Side-chain chemistry at the interface between a nanobody and a bacterial ATPase

The site on this bacterial ATPase poses a mixed chemical problem: aromatic and aliphatic side chains lie beside a largely acidic rim that also holds a few basic residues. A binder must cover the nonpolar surface while accommodating the charges around it. All structures and binding outcomes described here are computational predictions, and none has been measured experimentally.

Target sequence: MYDKVNWPERYDPMTSAIYALNDIDVKAPPEVVWKLLVDAENWSSYFPPEDQVKILGGELELALGTQYSRVTVGFPMSLRVTEHKPFNRLSWETFVDGDETGSSAYHGWVITPTDDGCHVLSEETQQGPFFLEELGRKNPGALYRYHQDWVERLARAAEAEAAPRPA

Starting nanobody: QVQLQESGGGLVQAGGSLRLSCAASGRTDNIVAFAWFRQTPGKEREFVAAIILGSGSTLYADSVKGRLTISRGNAKNTVSLQMNVLKPDDTAVYYCAALDIEDDRFFLYWGQGTQVTVSS

Predicted complex (target, then binder):
């Protein structure tokens, strides 16, 4: 039984038309996975589709209330961290720069210790015409596939960091 | 596989205008959006504008809003960038990008770029 994201009411999966849940078991401590997640300006070192990540407040890593930007598959995004519980939970709200439809997304991560390392869960809901009309309706599995690649690359990067170094 | 070719770059005086064009060829049936980016030496590539083909919706960077206009071209799988009231700061290589979604996978294709130079 996995702990879930703490959803704000407006982003509840039960009432959102677009929802993806992804998870993976990671053979690395929660602390290693956490470090990779909050070091957002270096995500492209293991997950290139999240490009040009820039933390806007001069902070070195994501913290509660941090605003940051990125380019996701060619679209500029503005994000704000809404939950930050070290080694456990990281969530943010997403807006598309220049979009006037009022579309937004909520993305959360939950890290739970296991006997062999940790379990990583990623959940996202999306709302509004930008996401629903252009992506969700024509390509209903695209968000799930995108985030599965993300969680797999995060897991492999964390396991590589945690492995004993050869000679 | 999608190939993109930009055209229309060149040298122009400040306050002048240029129209860039980008044509997509190859397997273009699943392109969902076009975008323009620009890059000056020593800096990261900067988003300029995008158009979503299904809805016709457009997005613009704040730095170009009101001066640059992205639109569908006259030919199929063509996008244009009308650039008005150009400033020396608009000098850059302009890249066309196309977002393709096939079998629930995102593919982002890039053109070779076209130089725009705005002189004082």
């Amino acid at each position: 039984m996995y702990d879930k994201v703490n959803w704000p009411e407006r982003y509840d999966p039960m009432t959102s038309a677009i929802y993806a849940l992804n998870d993976i078991d990671v053979k690395a401590p929660p602390e290693v996975v956490w470090k990779l997640l909050v070091d957002a300006e270096n995500w492209s070192s293991y997950f290139p589709p999240e490009d040009q990540v820039k933390i806007l407040g001069g902070e070195l890593e994501l913290a509660l209330g941090t605003q940051y930007s990125r380019v996701t598959v060619g679209f500029p995004m503005s994000l704000r961290v809404t939950e930050h519980k070290p080694f456990n939970r990281l969530s943010w709200e997403t807006f598309v720069d220049g979009d006037e439809t009022g579309s937004s997304a909520y993305h959360g991560w939950v890290i739970t210790p296991t006997d062999d390392g940790c379990h990583v869960l990623s959940e996202e809901t999306q709302q509004g015409p930008f996401f629903l009309e252009e992506l969700g309706r024509k390509n209903p599995g695209a968000l799930y596939r995108y985030h599965q690649d993300w969680v797999e690359r995060l897991a492999r990067a964390a396991e590589a960091e945690a492995a004993p170094r050869p000679a | 596989q999608v190939q993109l070719q930009e055209s229309g770059g060149g040298l122009v005086q400040a306050g002048g205008s240029l129209r860039l064009s980008c044509a997509a060829s190859g397997r273009t049936d699943n392109i969902v959006a076009f975008a323009w980016f620009r890059q000056t030496p020593g800096k990261e590539r900067e988003f300029v504008a995008a158009i979503i083909l299904g809805s016709g919706s457009t997005l613009y960077a704040d730095s170009v809003k009101g001066r640059l206009t992205i639109s569908r071209g006259n030919a199929k799988n063509t996008v244009s960038l009308q650039m008005n009231v150009l400033k020396p700061d608009d000098t850059a290589v302009y890249y066309c990008a196309a977002l393709d979604i096939e079998d629930d996978r995102f593919f982002l294709y890039w053109g070779q770029g076209t130089q725009v130079t705005v002189s004082s």

Residues are numbered sequentially along each chain, not by an antibody convention. In the starting model, the nanobody's CDR2 lies against target Phe75, Phe130 and Glu134, while CDR3 reaches from Val73 to the helix bearing Ala142 and Tyr146. Each candidate is made from, and compared with, the current lead, initially the starting nanobody.

The first candidate carries I31L in CDR1, where Ile31 has no persistent target contact. The change seems to do nothing for predicted binding, and the lead stands. Leu31 is equally detached, which probably explains the indifference, although hydrogen bonds from binder Ser55 and Asp104 lapse.

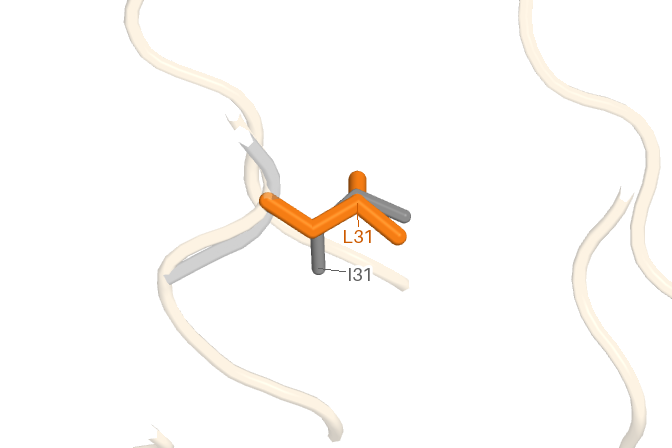
Position 31 in I31L, with the old side chain gray and the new one orange; target residues, blue in the close-ups, are too distant to be drawn here. Each close-up shows one of several predicted models, with close polar atoms joined by dashes; some don't hold up in repeat predictions, and the text doesn't count them.

L108P replaces a CDR3 leucine that rests against target Val73 and Gly74. Predicted binding deteriorates sharply versus the current lead, and the mutation is dropped. The model cannot place this nanobody reliably. Proline shortens the nonpolar side chain and constrains the backbone, either of which could unseat the loop.

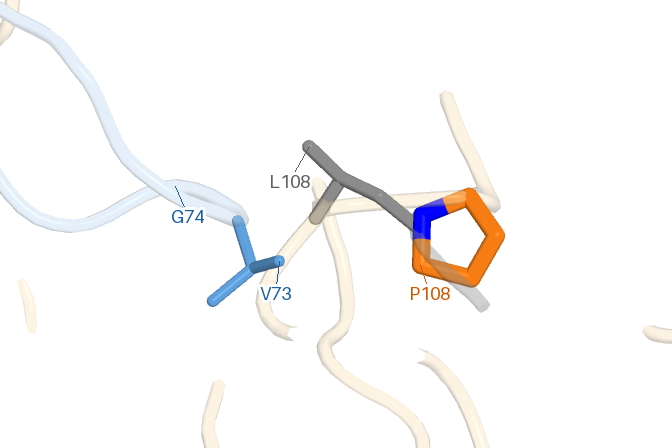
L108P overlaid on the earlier design's pose, beside target Val73 and Gly74.

The next candidate combines V32N in CDR1 with S57R in CDR2; neither original residue holds a lasting target contact. The outcome is a predicted gain in binding, and this becomes the current lead. Arg57 lies against target Thr101 and forms a salt bridge with Glu133, whereas Asn32 only grazes Glu134. A long cation reaching the acidic rim is a plausible explanation, but the mutations are not tested separately.

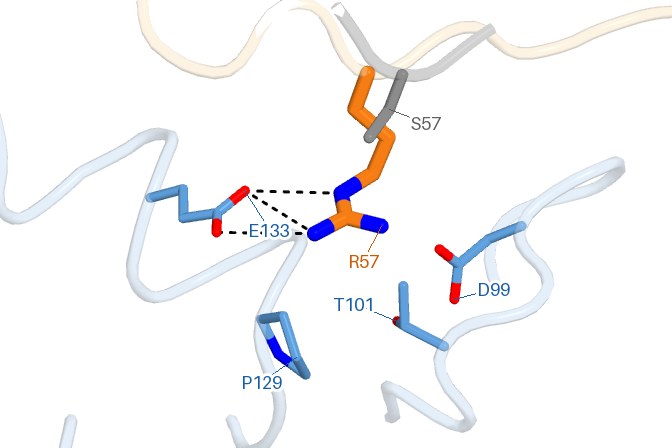
S57R with target Asp99, Thr101, Pro129 and Glu133.

I52F and G54E both alter CDR2, where Ile52 touches target Phe75 and Phe130 and Gly54 has no regular partner. The pair seems to help predicted binding, and both are carried forward. Phe52 keeps the aromatic neighbors and also meets target Glu134, while Glu54 pairs with Arg137 and Lys138. Fuller nonpolar packing and charge complementarity may each contribute.

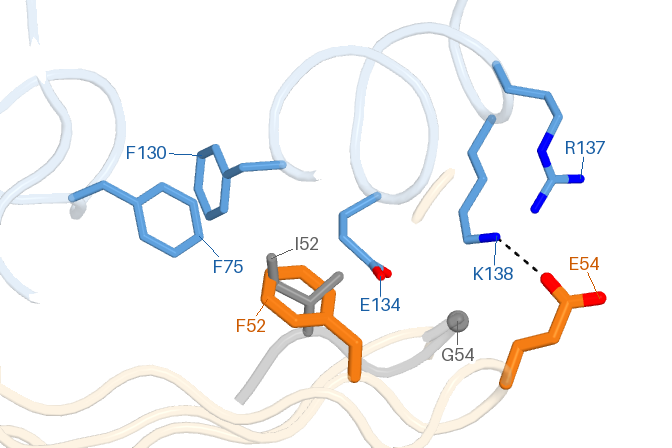
I52F and G54E with target Phe75, Phe130, Glu134, Arg137 and Lys138.

F106Y adds a hydroxyl to a CDR3 ring that contacts target Val73, Leu135 and Ala142. Predicted binding holds steady, so the current lead keeps phenylalanine. Tyr106 retains Val73 and Leu135 but not Ala142, suggesting that the ring does the work and the hydroxyl is merely tolerated.

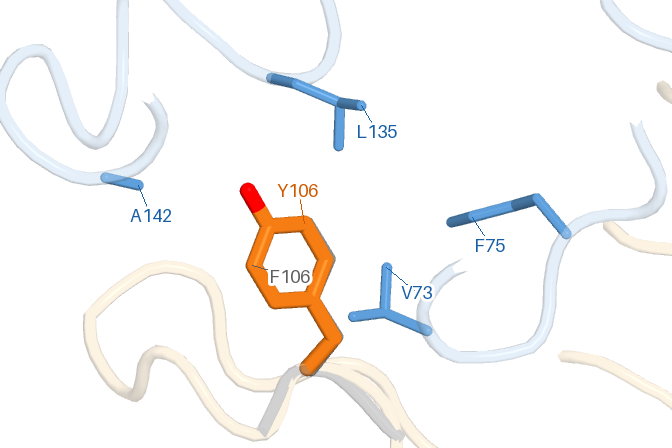
F106Y with target Val73, Phe75, Leu135 and Ala142.

F52R and L59H are introduced together. Binder Phe52 covers target Phe75, Phe130 and Glu134, and Leu59 lies along Phe75, Val96, Gly98 and Asp99. The outcome is a large predicted loss of binding, and neither is kept. No dependable pose emerges, so new contacts cannot be assigned. Placing polar groups on both of these neighbors of target Phe75 may disrupt the nonpolar patch.

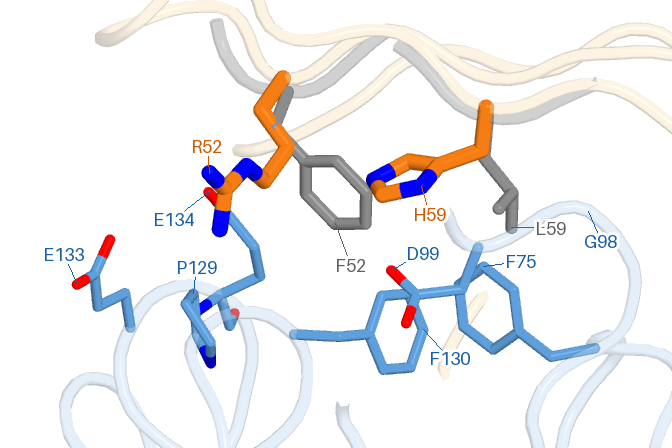
F52R and L59H overlaid on the earlier design's pose, near target Phe75, Gly98, Asp99, Phe130 and Glu134.

S55R replaces a CDR2 serine hydrogen-bonded to target Glu134, and D103Q replaces a CDR3 aspartate that brushes Asn139. These changes seem to hurt predicted binding and are discarded. Arg55 forms a salt bridge with target Glu133 but also approaches Arg137, and Gln103 only skims Arg145. Repulsion and the lost serine hydrogen bond may outweigh the new ion pair, though a cost from D103Q cannot be excluded.

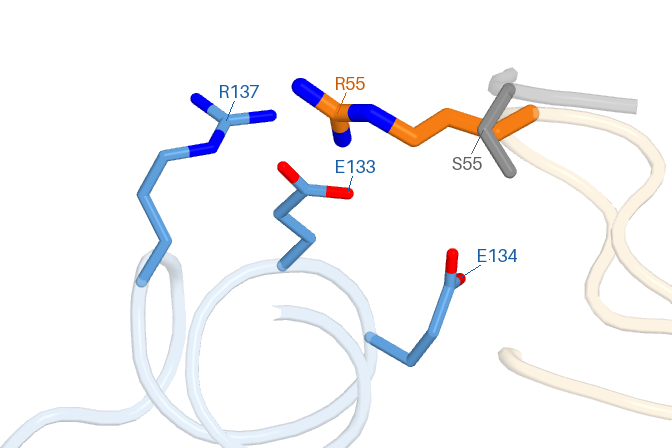
S55R with target Glu133, Glu134 and Arg137.

Another candidate pairs F52R, at the ring covering target Phe75, Phe130 and Glu134, with E54D, which shortens the acid bridging Arg137 and Lys138. Predicted binding deteriorates greatly versus the current lead, which stays in place. Arg52 keeps the same neighbors and adds a salt bridge to target Glu134, while Asp54 reaches only Lys138. The cost of burying a charge among aromatic rings would fit both Arg52 candidates, although each contains a second mutation.

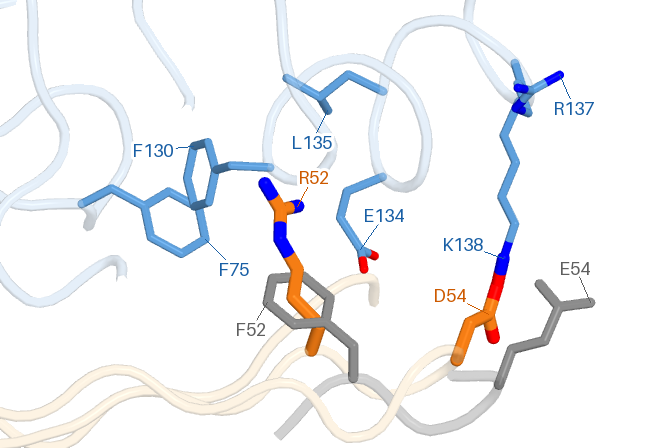
F52R and E54D with target Phe75, Phe130, Glu134, Arg137 and Lys138.

I101Y enlarges a CDR3 residue that leans on target Lys138. The outcome is a large predicted loss of binding, and isoleucine stays. Tyr101 touches both Lys138 and Asn139 of the target, so the contacts do not readily explain the decline. The position may prefer a compact, branched side chain.

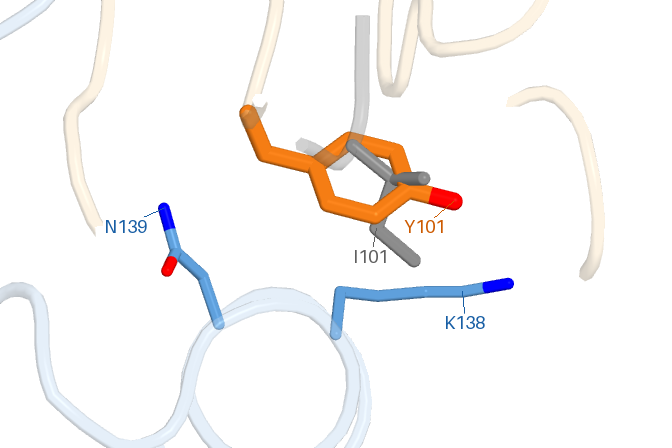
I101Y with target Lys138 and Asn139.

I101M changes the same neighbor of target Lys138, this time alongside F107V, which removes a CDR3 ring from Gly74 and Phe75. The combination seems to hurt predicted binding and is not retained. Met101 lies against target Leu135 and Asn139, Val107 loses contact, and binder Asp104 gives up its salt bridge to Arg145. Lost aromatic cover is one likely cause, but methionine may also suit its position poorly.

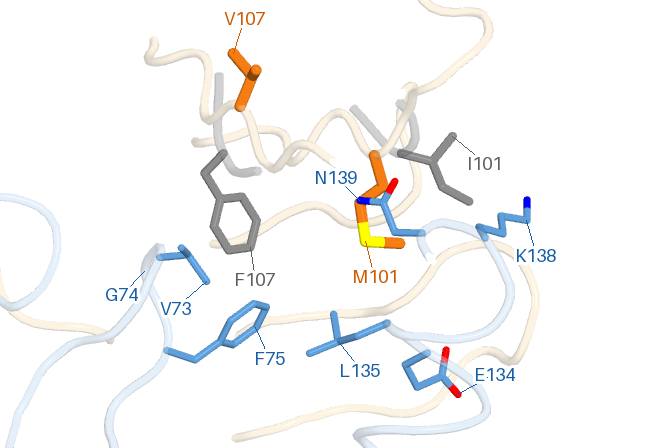
I101M and F107V with target Gly74, Phe75, Leu135, Lys138 and Asn139.

F52L and R57G shrink two CDR2 residues: the ring against target Phe75, Phe130 and Glu134, and the arginine that now touches Thr101 and pairs with Glu133 and Glu134. Predicted binding deteriorates markedly versus the current lead, and both are rejected. Leu52 preserves the ring's partners, but Gly57 has none, and the pose shifts. Losing the salt bridges is the most evident explanation, although leucine may also fill its space less well.

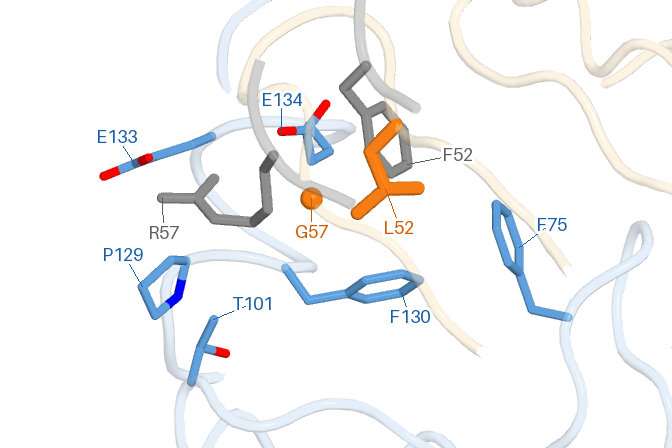
F52L and R57G with target Phe75, Thr101, Phe130, Glu133 and Glu134.

L59N and F107L replace the leucine along target Phe75, Val96, Gly98 and Asp99 and the phenylalanine over Gly74 and Phe75. The outcome is a large predicted loss of binding, leaving the lead unchanged. Asn59 retains only target Gly98, and Leu107 makes no lasting contact. Binder Leu99 also leaves Phe75, so thinner coverage of that target ring probably matters, even though binder Ala50 now meets it.

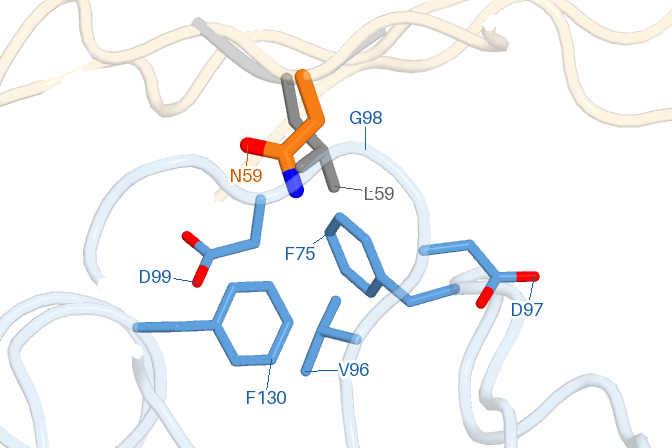
L59N with target Phe75, Val96, Gly98, Asp99 and Phe130.

D104N and F106I both fall in CDR3. Binder Asp104 hydrogen-bonds to target Asn139 and pairs with Arg145, while Phe106 contacts Val73, Leu135 and Ala142. The changes seem to hurt predicted binding severely, and neither is adopted. Asn104 instead bonds to the backbone of target Leu135, and Ile106 scarcely reaches Val73. An ion pair and aromatic packing disappear together, and either could account for the loss.

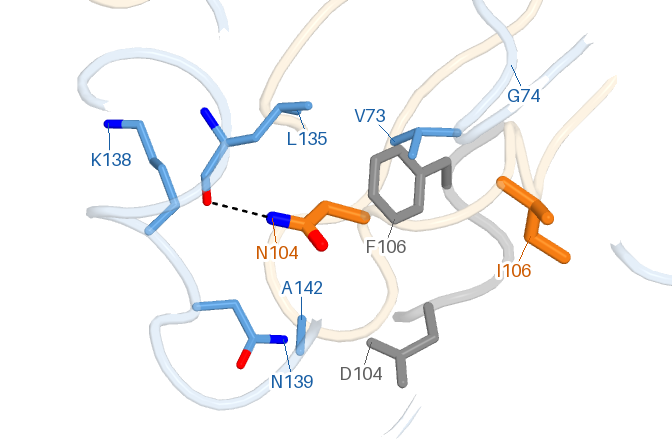
D104N and F106I, with the old binder overlaid on the new pose, near target Val73, Leu135, Asn139 and Ala142.

N32S alters a CDR1 residue now resting on target Lys138, and L99T a CDR3 residue touching Phe75. Predicted binding holds steady, and the current lead is retained. Ser32 still meets Lys138, while Thr99 loses contact. Binder Phe106 picks up target Phe75, which may compensate.

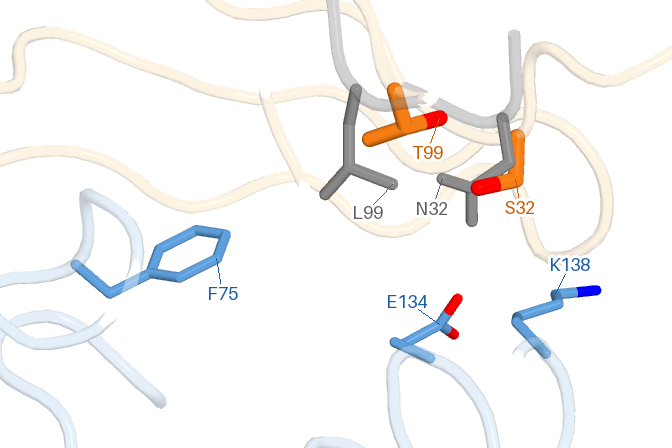
N32S and L99T with target Phe75, Glu134 and Lys138.

A33S adds a hydroxyl to a CDR1 residue with no consistent target contact. The outcome is a predicted gain in binding, and this candidate becomes the current lead. Ser33 makes only glancing contact with target Phe75, too little to explain the result. The effect may be indirect: binder Asn32 bonds to the Glu134 backbone, Phe37 meets Val71 and Ala50 meets Phe75, although each of these contacts also appears in unimproved candidates.

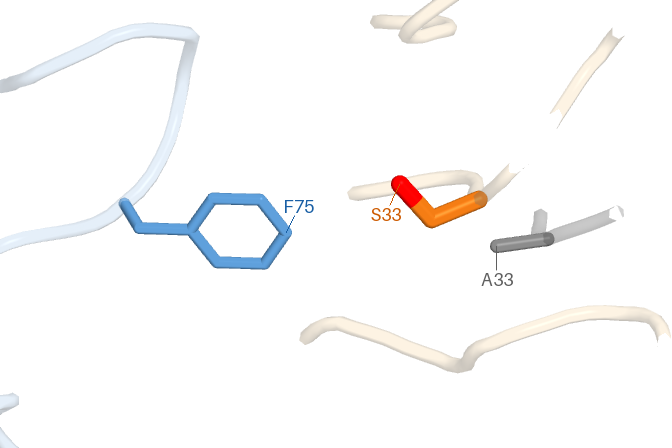
A33S beside target Phe75.

F106W enlarges the CDR3 ring, which now sits against target Val73, Ala142 and Tyr146. The change seems to hurt predicted binding, and phenylalanine stays. Trp106 keeps those partners and adds target Leu143, but binder Ile101 loses Leu135. Since tyrosine is tolerated, the bulkier indole may be crowding the loop.

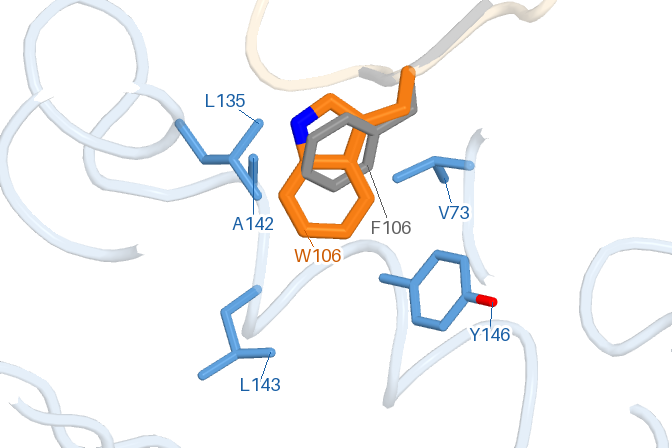
F106W with target Val73, Leu135, Ala142, Leu143 and Tyr146.

The best design overall carries V32N, A33S, I52F, G54E and S57R. It is predicted to bind far better than the starting nanobody, with a confidently modelled interface.

Final nanobody: QVQLQESGGGLVQAGGSLRLSCAASGRTDNINSFAWFRQTPGKEREFVAAIFLESGRTLYADSVKGRLTISRGNAKNTVSLQMNVLKPDDTAVYYCAALDIEDDRFFLYWGQGTQVTVSS

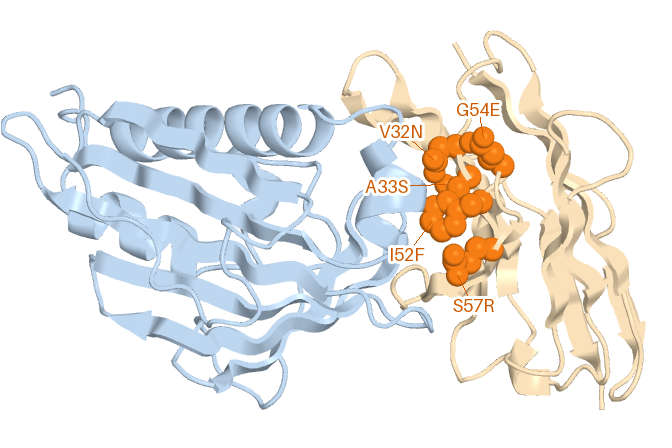
The final complex, with the target pale blue, the nanobody pale orange and side chains that differ from the start shown as orange spheres.

For this target, the predictions favor nonpolar cover over Val73, Gly74, Phe75 and Phe130, supported by binder framework residues Phe37 and Phe47. On the binder, that means phenylalanine at 52, leucine at 59 and 108, and a single aromatic ring at 106, with Ile101 and Phe107 best left in place. At the rim, they favor binder Arg57 against target Glu133 and Glu134, Glu54 against Lys138, Ser55 bonded to Glu134, and Asp104 near Asn139. Serine is preferred to alanine at binder position 33, while 31, 32 and 99 tolerate the substitutions tried.

The predictions disfavor proline at binder position 108, tyrosine at 101 and tryptophan at 106. Less certainly, because the mutations come in pairs, they also argue against arginine at 52 or 55, polar residues at 59, and removing the charge at 57 or 104. An added contact or salt bridge does not by itself ensure better predicted binding.